Side-chain replacements in a minibinder against Suppressor of disruption of TFIIS

A tryptophan on a strand of the target, with two phenylalanines nearby, gives this binding site an aromatic face. The target is Suppressor of disruption of TFIIS, from leotiomyceta, and its partner is a 64-residue minibinder. All structures and effects on binding described here are computed, not measured.

Target sequence: MPRHRQLSIPQESVESLSSRGSVTDKGAIGARVHDMMADLIDKYFAKHLNLPEEEATRLHSEYYTTYGLAIEGLVRHHEIDPLEYNAKVDDALPLDGVIKPRPELQKLLRDIDRSKVKLWLFTNAYINHARRVIRLLDIDDQFDGVTYCDYSSVPFVCKPQKDAYIKAMKEAGVEKWEDCFFVGEYQRLKN

Starting binder: GWRDVKVPVAPAAMNPDDEGRSIDIPVPADDEASDDEDVELLVDLAALLSGRLGDANIVIIRRN

Computed backbone of the complex, before any changes:
């Protein structure tokens, strides 16, 4: 059997220019975006909950651990406006010049026979952030649609809830489970 | 020409009988490319999207 049976999400790494003159940015860009996001979330917690920086970080981590999404804790316990949070956190990320098209990924997606399959993006991000990321990667035209966590509809329907997967199938027009193939991380069903 | 790239997938969260399934994805034949490289790129894209978006899958849907 091909080695793809042993697929795992590659560990992100920091890479720099070397004596060979080429650099892969696969891991470094991911870590950079992750750090920028965490910083904006902590600042939002500190400012909007009037917390010291150390307490904001601790509470952010607590809500992520408890709910899988920091915004879920904020909505449940602090009556914040989730669309304002999205504007001040996700939409505020300085991604221009950081996320760039990857020609090898663009070619892979273009080469797939779309008469046989369609491609769908399924994410816990809100639609603004999801659209922005795939636009910056210049692959937005390769997805037939996007199922996202709707921050305007509380309580949230998001992965790994069973209802999130039902929503994705309904939006994608899928009638049978055997026709859906999820690439990426493995998750246990909730509810 | 065309070739089928066999992509292993996560079990569908709603149906545990999906565990171990794969889908053949038709792509143009290319003497320089291999099925392992295409699978790695697709898995890397899914991981990249999750890293930027926080939690994401690429869902491949067979057309009837």
């Amino acid at each position: 059997m091909p080695r793809h049976r042993q697929l795992s999400i590659p560990q992100e790494s920091v890479e720099s220019l070397s004596s060979r003159g080429s650099v892969t940015d696969k891991g470094a860009i991911g870590a950079r975006v992750h750090d920028m996001m965490a910083d904006l979330i902590d600042k939002y917690f500190a400012k909007h909950l009037n917390l010291p920086e150390e307490e904001a970080t601790r509470l952010h981590s607590e809500y992520y651990t408890t709910y899988g999404l920091a915004i879920e804790g904020l909505v449940r316990h602090h009556e914040i406006d989730p669309l304002e949070y999205n504007a001040k956190v996700d939409d505020a990320l300085p991604l221009d010049g950081v996320i760039k098209p990857r020609p090898e990924l663009q070619k892979l997606l273009r080469d797939i026979d779309r008469s046989k399959v369609k491609l769908w993006l399924f994410t816990n991000a809100y639609i603004n952030h999801a659209r922005r990321v795939i636009r910056l990667l210049d692959i937005d035209d390769q997805f037939d649609g996007v199922t996202y966590c709707d921050y305007s509809s509380v309580p949230f329907v998001c992965k790994p809830q069973k209802d999130a997967y039902i929503k994705a199938m309904k939006e994608a027009g899928v009638e049978k489970w055997e026709d859906c193939f999820f690439v990426g991380e493995y998750q246990r069903l909730k509810n | 020409g065309w070739r089928d790239v066999k992509v292993p997938v996560a079990p569908a969260a709603m149906n545990p009988d999906d565990e171990g399934r794969s889908i053949d994805i038709p792509v143009p034949a290319d003497d320089e490319a291999s099925d392992d490289e295409d699978v790695e790129l697709l898995v890397d894209l899914a991981a990249l999207l999750s890293g930027r978006l926080g939690d994401a899958n690429i869902v491949i849907i067979r057309r009837n």

The binder's third strand pairs with two target strands, one carrying that tryptophan, W120, and the other F181 and F182. The binder's helix lies against target L105 and L108. Each variant is built on the best design so far, called the reference, and compared with it.

R52K changes a binder loop arginine that rests against target I29, I99 and V133 and hydrogen-bonds through its backbone to H129. The variant's predicted affinity seems about the same as that of the reference, which stays in place. Lysine loses I29 but keeps the other contacts and the positive charge, which may be enough.

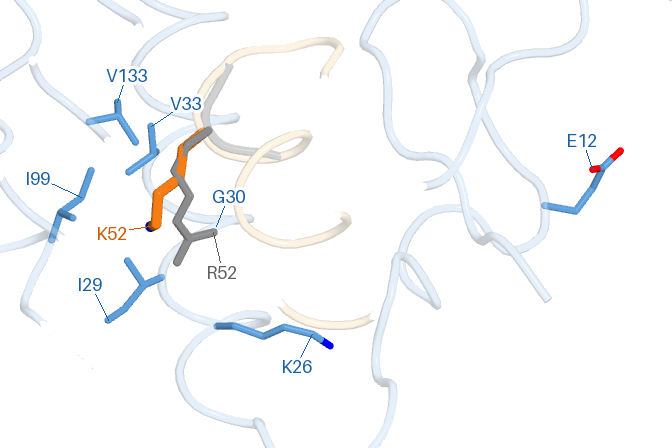
R52K near target I29, I99 and V133, with the old side chain gray, the new one orange and the target's residues blue. Dashes in these pictures mark polar contacts in a single prediction; the discussion ignores those that don't recur across predictions.

V59M alters the binder's third strand, where valine touches target W120, F122 and F182. Its computed effect on binding is neutral, and valine stays. Methionine keeps these neighbors and extends to target A168 and M169, suggesting spare room that offers little reward for filling it.

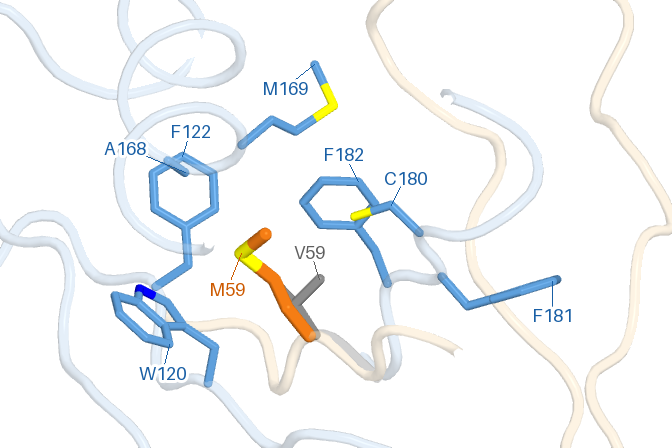
V59M among target W120, F122, A168, M169 and F182.

V9I enlarges a binder loop residue lying against target F181 and F182. It yields a binder expected to grip about as firmly as the reference, so it is set aside. Isoleucine meets the same rings, and its extra carbon apparently adds little.

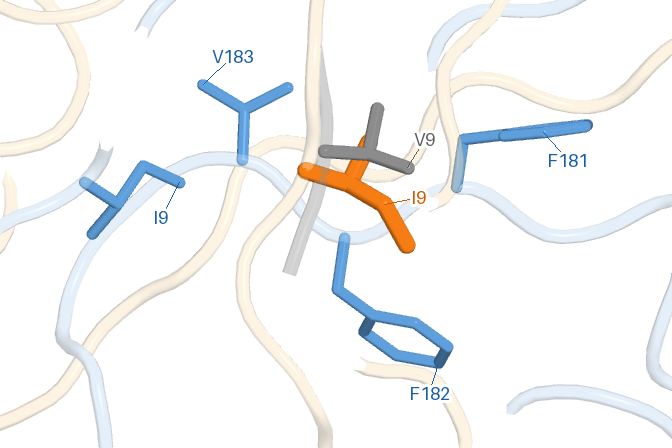
V9I beside target F181, F182 and V183.

P26S replaces a proline in the binder's second strand that touches target D113 and K116 and pairs with the D113 backbone. Predicted affinity is higher, and this variant becomes the reference. Serine preserves the pairing and hydrogen-bonds to K116, so a small polar group probably suits this charged patch better than a nonpolar ring. Elsewhere, binder D18 gains a hydrogen bond to target W177, which may contribute.

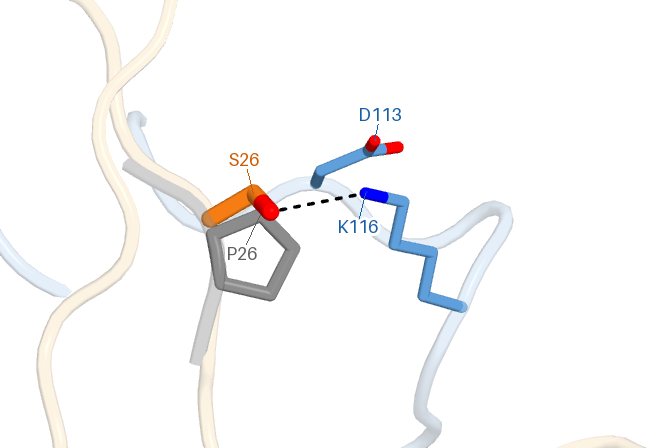
P26S with target D113 and K116.

N57D+R63L changes both ends of the third strand. Binder N57 hydrogen-bonds to target K159 and the V183 backbone, while binder R63, just beyond the strand, bonds to the backbones of target R114 and V117. The computed verdict is neutral, and neither replacement is kept. Aspartate forms a salt bridge with K159 but loses the V183 bond. Leucine still lies along target K116 to K118, without the bonds to R114 and V117. Gains and losses may cancel.

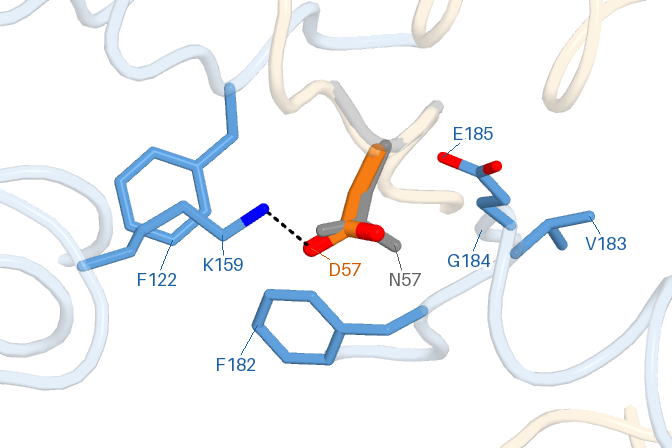
N57D near target F122, K159, F182 and V183.

M14S shortens a binder loop methionine that contacts target K162, Y165, I166 and W177. The modelled grip is about as firm as before, leaving the reference unchanged. Serine only grazes target P160, K162 and Y165, which suggests that the methionine's packing contributes little.

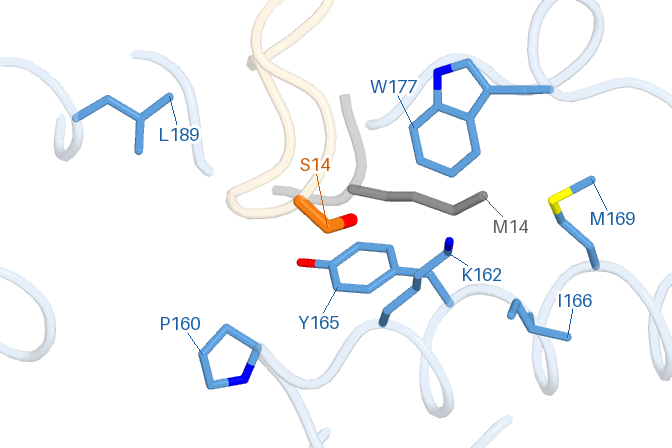
M14S facing target K162, Y165, I166 and W177.

I61L moves the branch of a third-strand side chain nestled against target K118, W120 and V174. Predicted affinity appears unchanged, and isoleucine remains. Leucine holds the same neighbors and adds target C180, so either hydrophobic shape seems to fit.

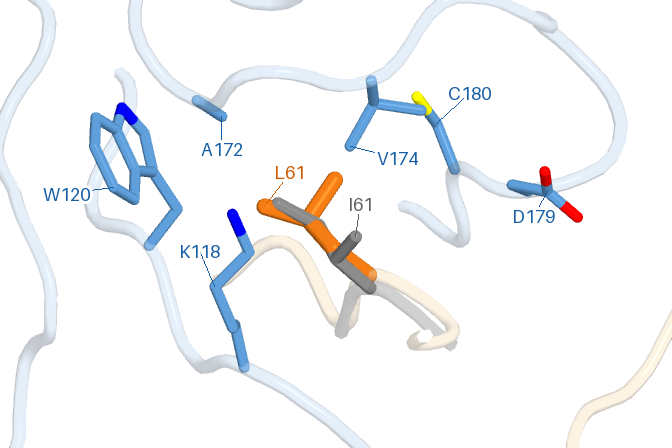
I61L among target K118, W120, V174 and C180.

S26L+E40M replaces the serine bonded to target K116 and a binder helix glutamate that has no lasting target contact. The predicted effect is unfavorable, and the pair is dropped. Leucine leans on K116 without the hydrogen bond, while methionine merely brushes target H4. Losing that bond is a plausible cause, consistent with the comparison of proline and serine, although E40M may share responsibility.

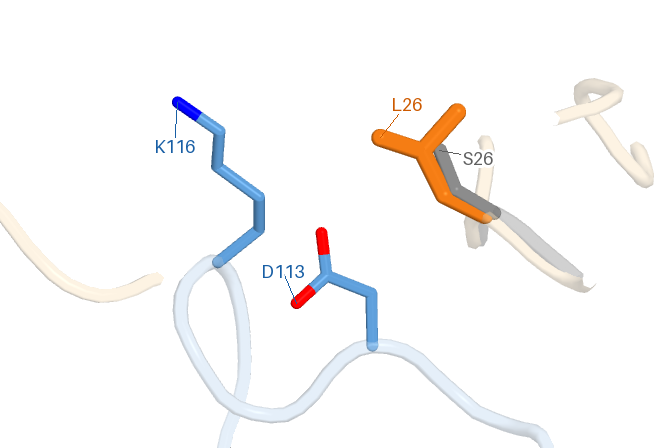
S26L with target D113 and K116.

D55K reverses the charge of a binder loop aspartate that forms a salt bridge with target K159 and hydrogen bonds with T123, N124 and Q187. The resulting binder is predicted to grip more firmly and becomes the reference. Lysine keeps the backbone pairing with N124 and still touches N124 and K159, but gives up the salt bridge and the other hydrogen bonds. These contacts do not explain the gain.

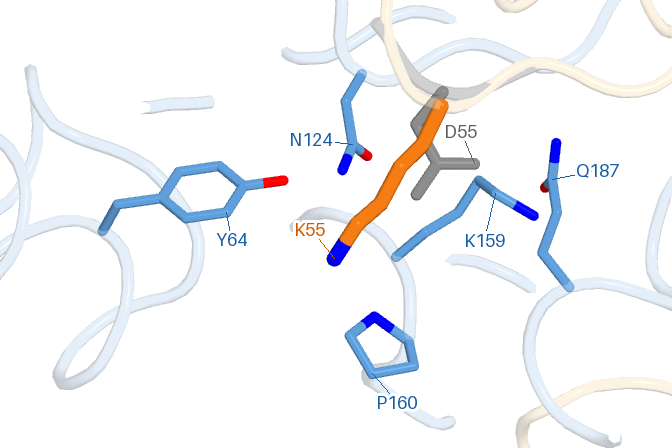
D55K near target Y64, N124, K159 and Q187.

D31H+L53P alters two binder loop residues: an aspartate with no stable partner on the target, and a leucine against target A125, H129, A130 and V133. Computed affinity rises, and both replacements enter the reference. Histidine touches target L108 and hydrogen-bonds to D111, an acidic residue that aspartate would tend to repel. Proline sits against a different neighbor, target H34, which also gains a bond to the backbone of binder A47. This part of the binder appears to settle into a new position, but neither replacement can be credited alone.

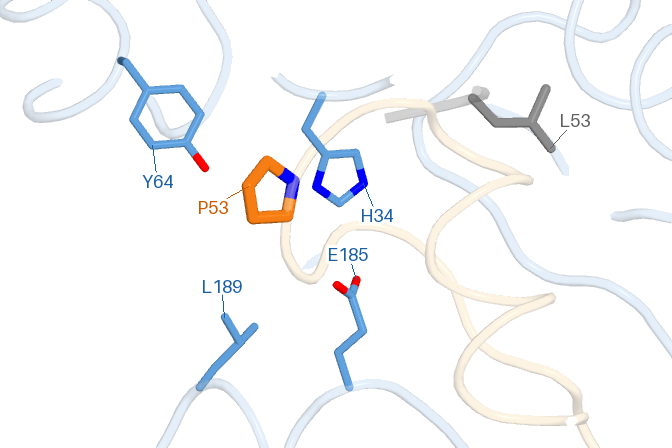
L53P near target H34, Y64 and E185, with the earlier binder overlaid on the new pose.

L48T puts a smaller, polar residue in the binder's helix, where leucine contacts target I29, V33, I99 and L137. The prediction for binding is neutral, so leucine stays. Threonine touches target I99 and V133 and hydrogen-bonds to the G30 backbone, perhaps making up for the reduced hydrophobic contact.

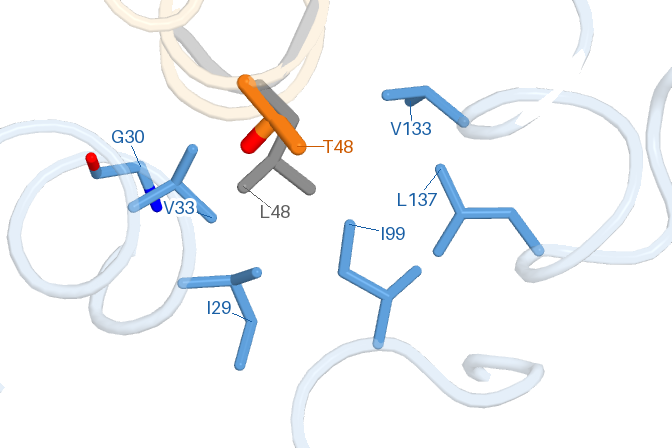
L48T among target I29, G30, V33, I99, V133 and L137.

V59F brings an aromatic ring to the third-strand position that now touches target W120 and F182. This binder is expected to hold on about as firmly as the reference and is not adopted. Phenylalanine also reaches target A168, M169 and C180. As with methionine, extra bulk seems to be accommodated without benefit.

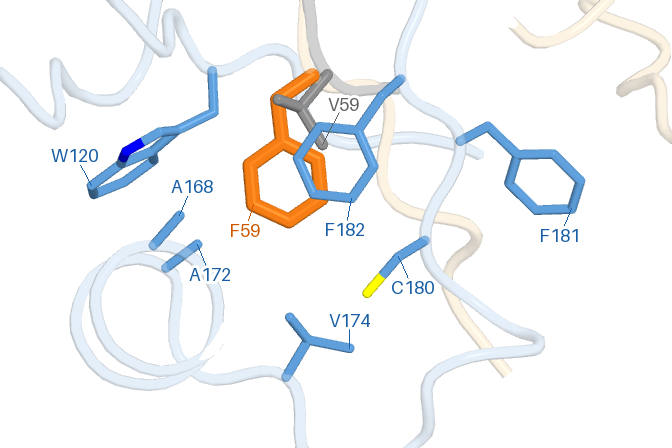
V59F among target W120, A168, C180 and F182.

P11D places a charge in a binder loop where proline rests on target Y186. Modelled affinity is seemingly the same, and proline is retained. Aspartate leaves Y186 for a salt bridge with target K159 and a hydrogen bond to Y165. The lost packing and the cost of stripping water from a charge may offset these bonds.

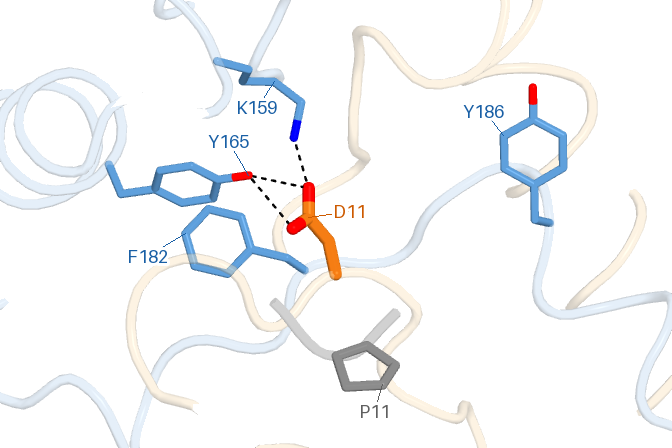
P11D near target K159, Y165 and Y186.

L49K+R62D replaces a binder helix leucine touching target L121, along with a third-strand arginine that lies against target F181 and forms a salt bridge with D179. The computed effect is strongly unfavorable, and the reference stands. Lysine brings a charge against nonpolar target L121 and V133. Aspartate keeps the backbone pairing with D179 but loses the salt bridge and the F181 contact, and sets two negative charges side by side. Either change could be costly, and this variant cannot separate them.

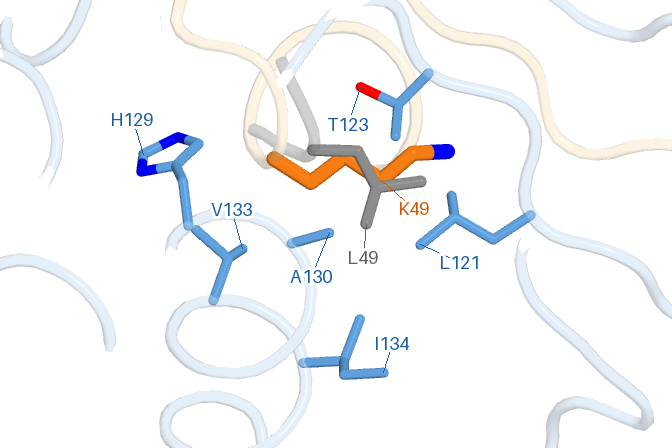
L49K among target L121, T123, H129 and V133.

M14Y+N57M changes the binder loop methionine beside target K162 and Y165, and the strand asparagine bonded to target K159 and V183. The predicted grip is about as firm as the reference's, and neither is carried forward. Tyrosine keeps the same neighbors, while the new methionine touches K159 and V183 without those hydrogen bonds. Backbone pairing with target F122 survives with every residue tried at binder position 57 and may matter more than the side chain.

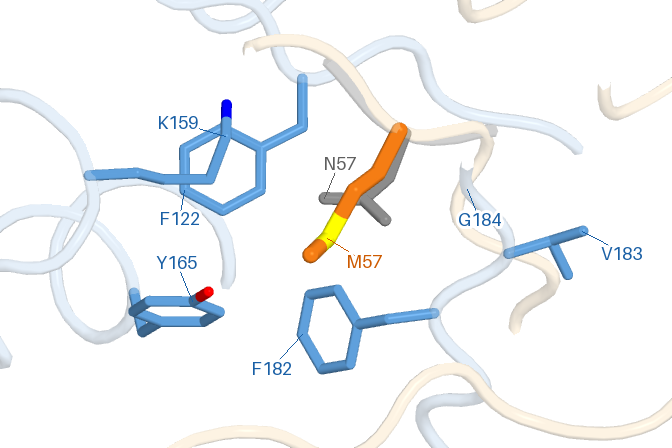
N57M near target F122, K159, F182 and V183.

A47N replaces a binder helix alanine that touches target E185 and bonds through its backbone to H34. Predicted affinity looks much the same, so alanine stays. Asparagine hydrogen-bonds to E185 while the H34 bond disappears, plausibly an even exchange.

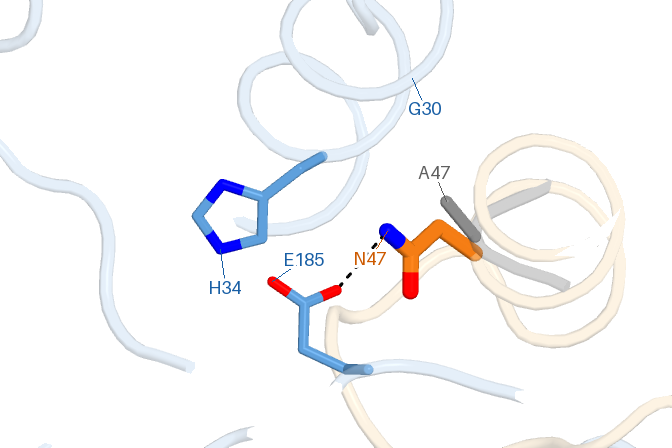
A47N with target G30, H34 and E185.

L42G removes a binder helix side chain that rests against target L108. Evaluated for binding, it receives a strongly unfavorable prediction and is discarded. Glycine scarcely reaches target V183 and G184, while binder D38 loses target L108 and binder L41 loses target E104 and L105. The missing side chain and glycine's poor fit to helices probably disturb this whole stretch.

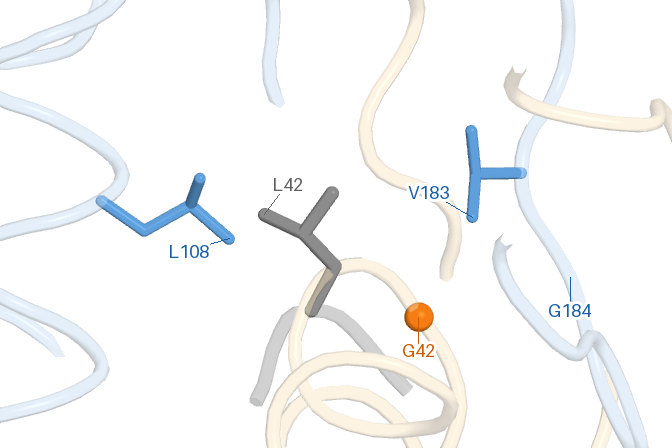
L42G near target L108, V183 and G184.

The best design overall carries P26S+D31H+L53P+D55K. It is predicted to bind far better than the starting binder, and its interface is modelled with confidence.

Final binder: GWRDVKVPVAPAAMNPDDEGRSIDISVPADHEASDDEDVELLVDLAALLSGRPGKANIVIIRRN

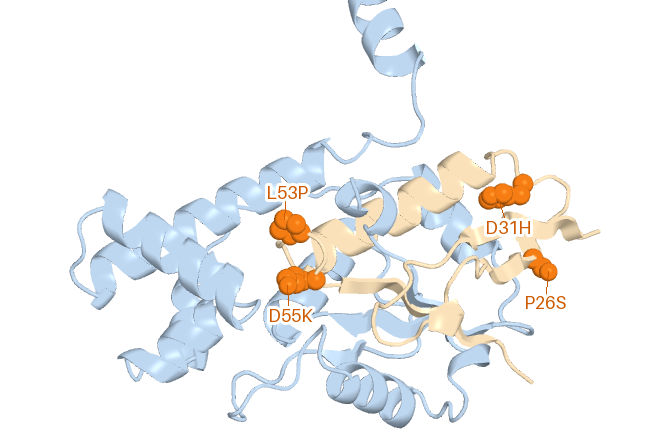
The whole final complex, with the target pale blue, the binder pale orange and the side chains that differ from the start as orange spheres.

The predictions favor a binder whose third strand pairs with the target's backbone on both sides, with hydrophobic side chains at binder positions 59 to 61 near target L119, W120 and F182. Valine is enough at 59, and isoleucine or leucine serves at 61. In the binder's helix, they favor leucine at 42 against target L108. Leucine at binder position 49 and arginine at 62, facing target L121 and D179 respectively, are also worth preserving, though the evidence covers them only as a pair.

Around this core, the predictions favor a binder with a hydrogen-bonding serine at 26, lysine at 55 for reasons that remain unclear, and histidine at 31 together with proline at 53. Binder positions 9, 11, 14, 47, 48, 52, 57 and 63 accept the alternatives tried without a predicted gain, even where new contacts appear. The changes to avoid are glycine at 42 and, judging from paired replacements, a nonpolar residue at 26, a charge against the hydrophobic patch at 49, and an acid at 62 opposite target D179.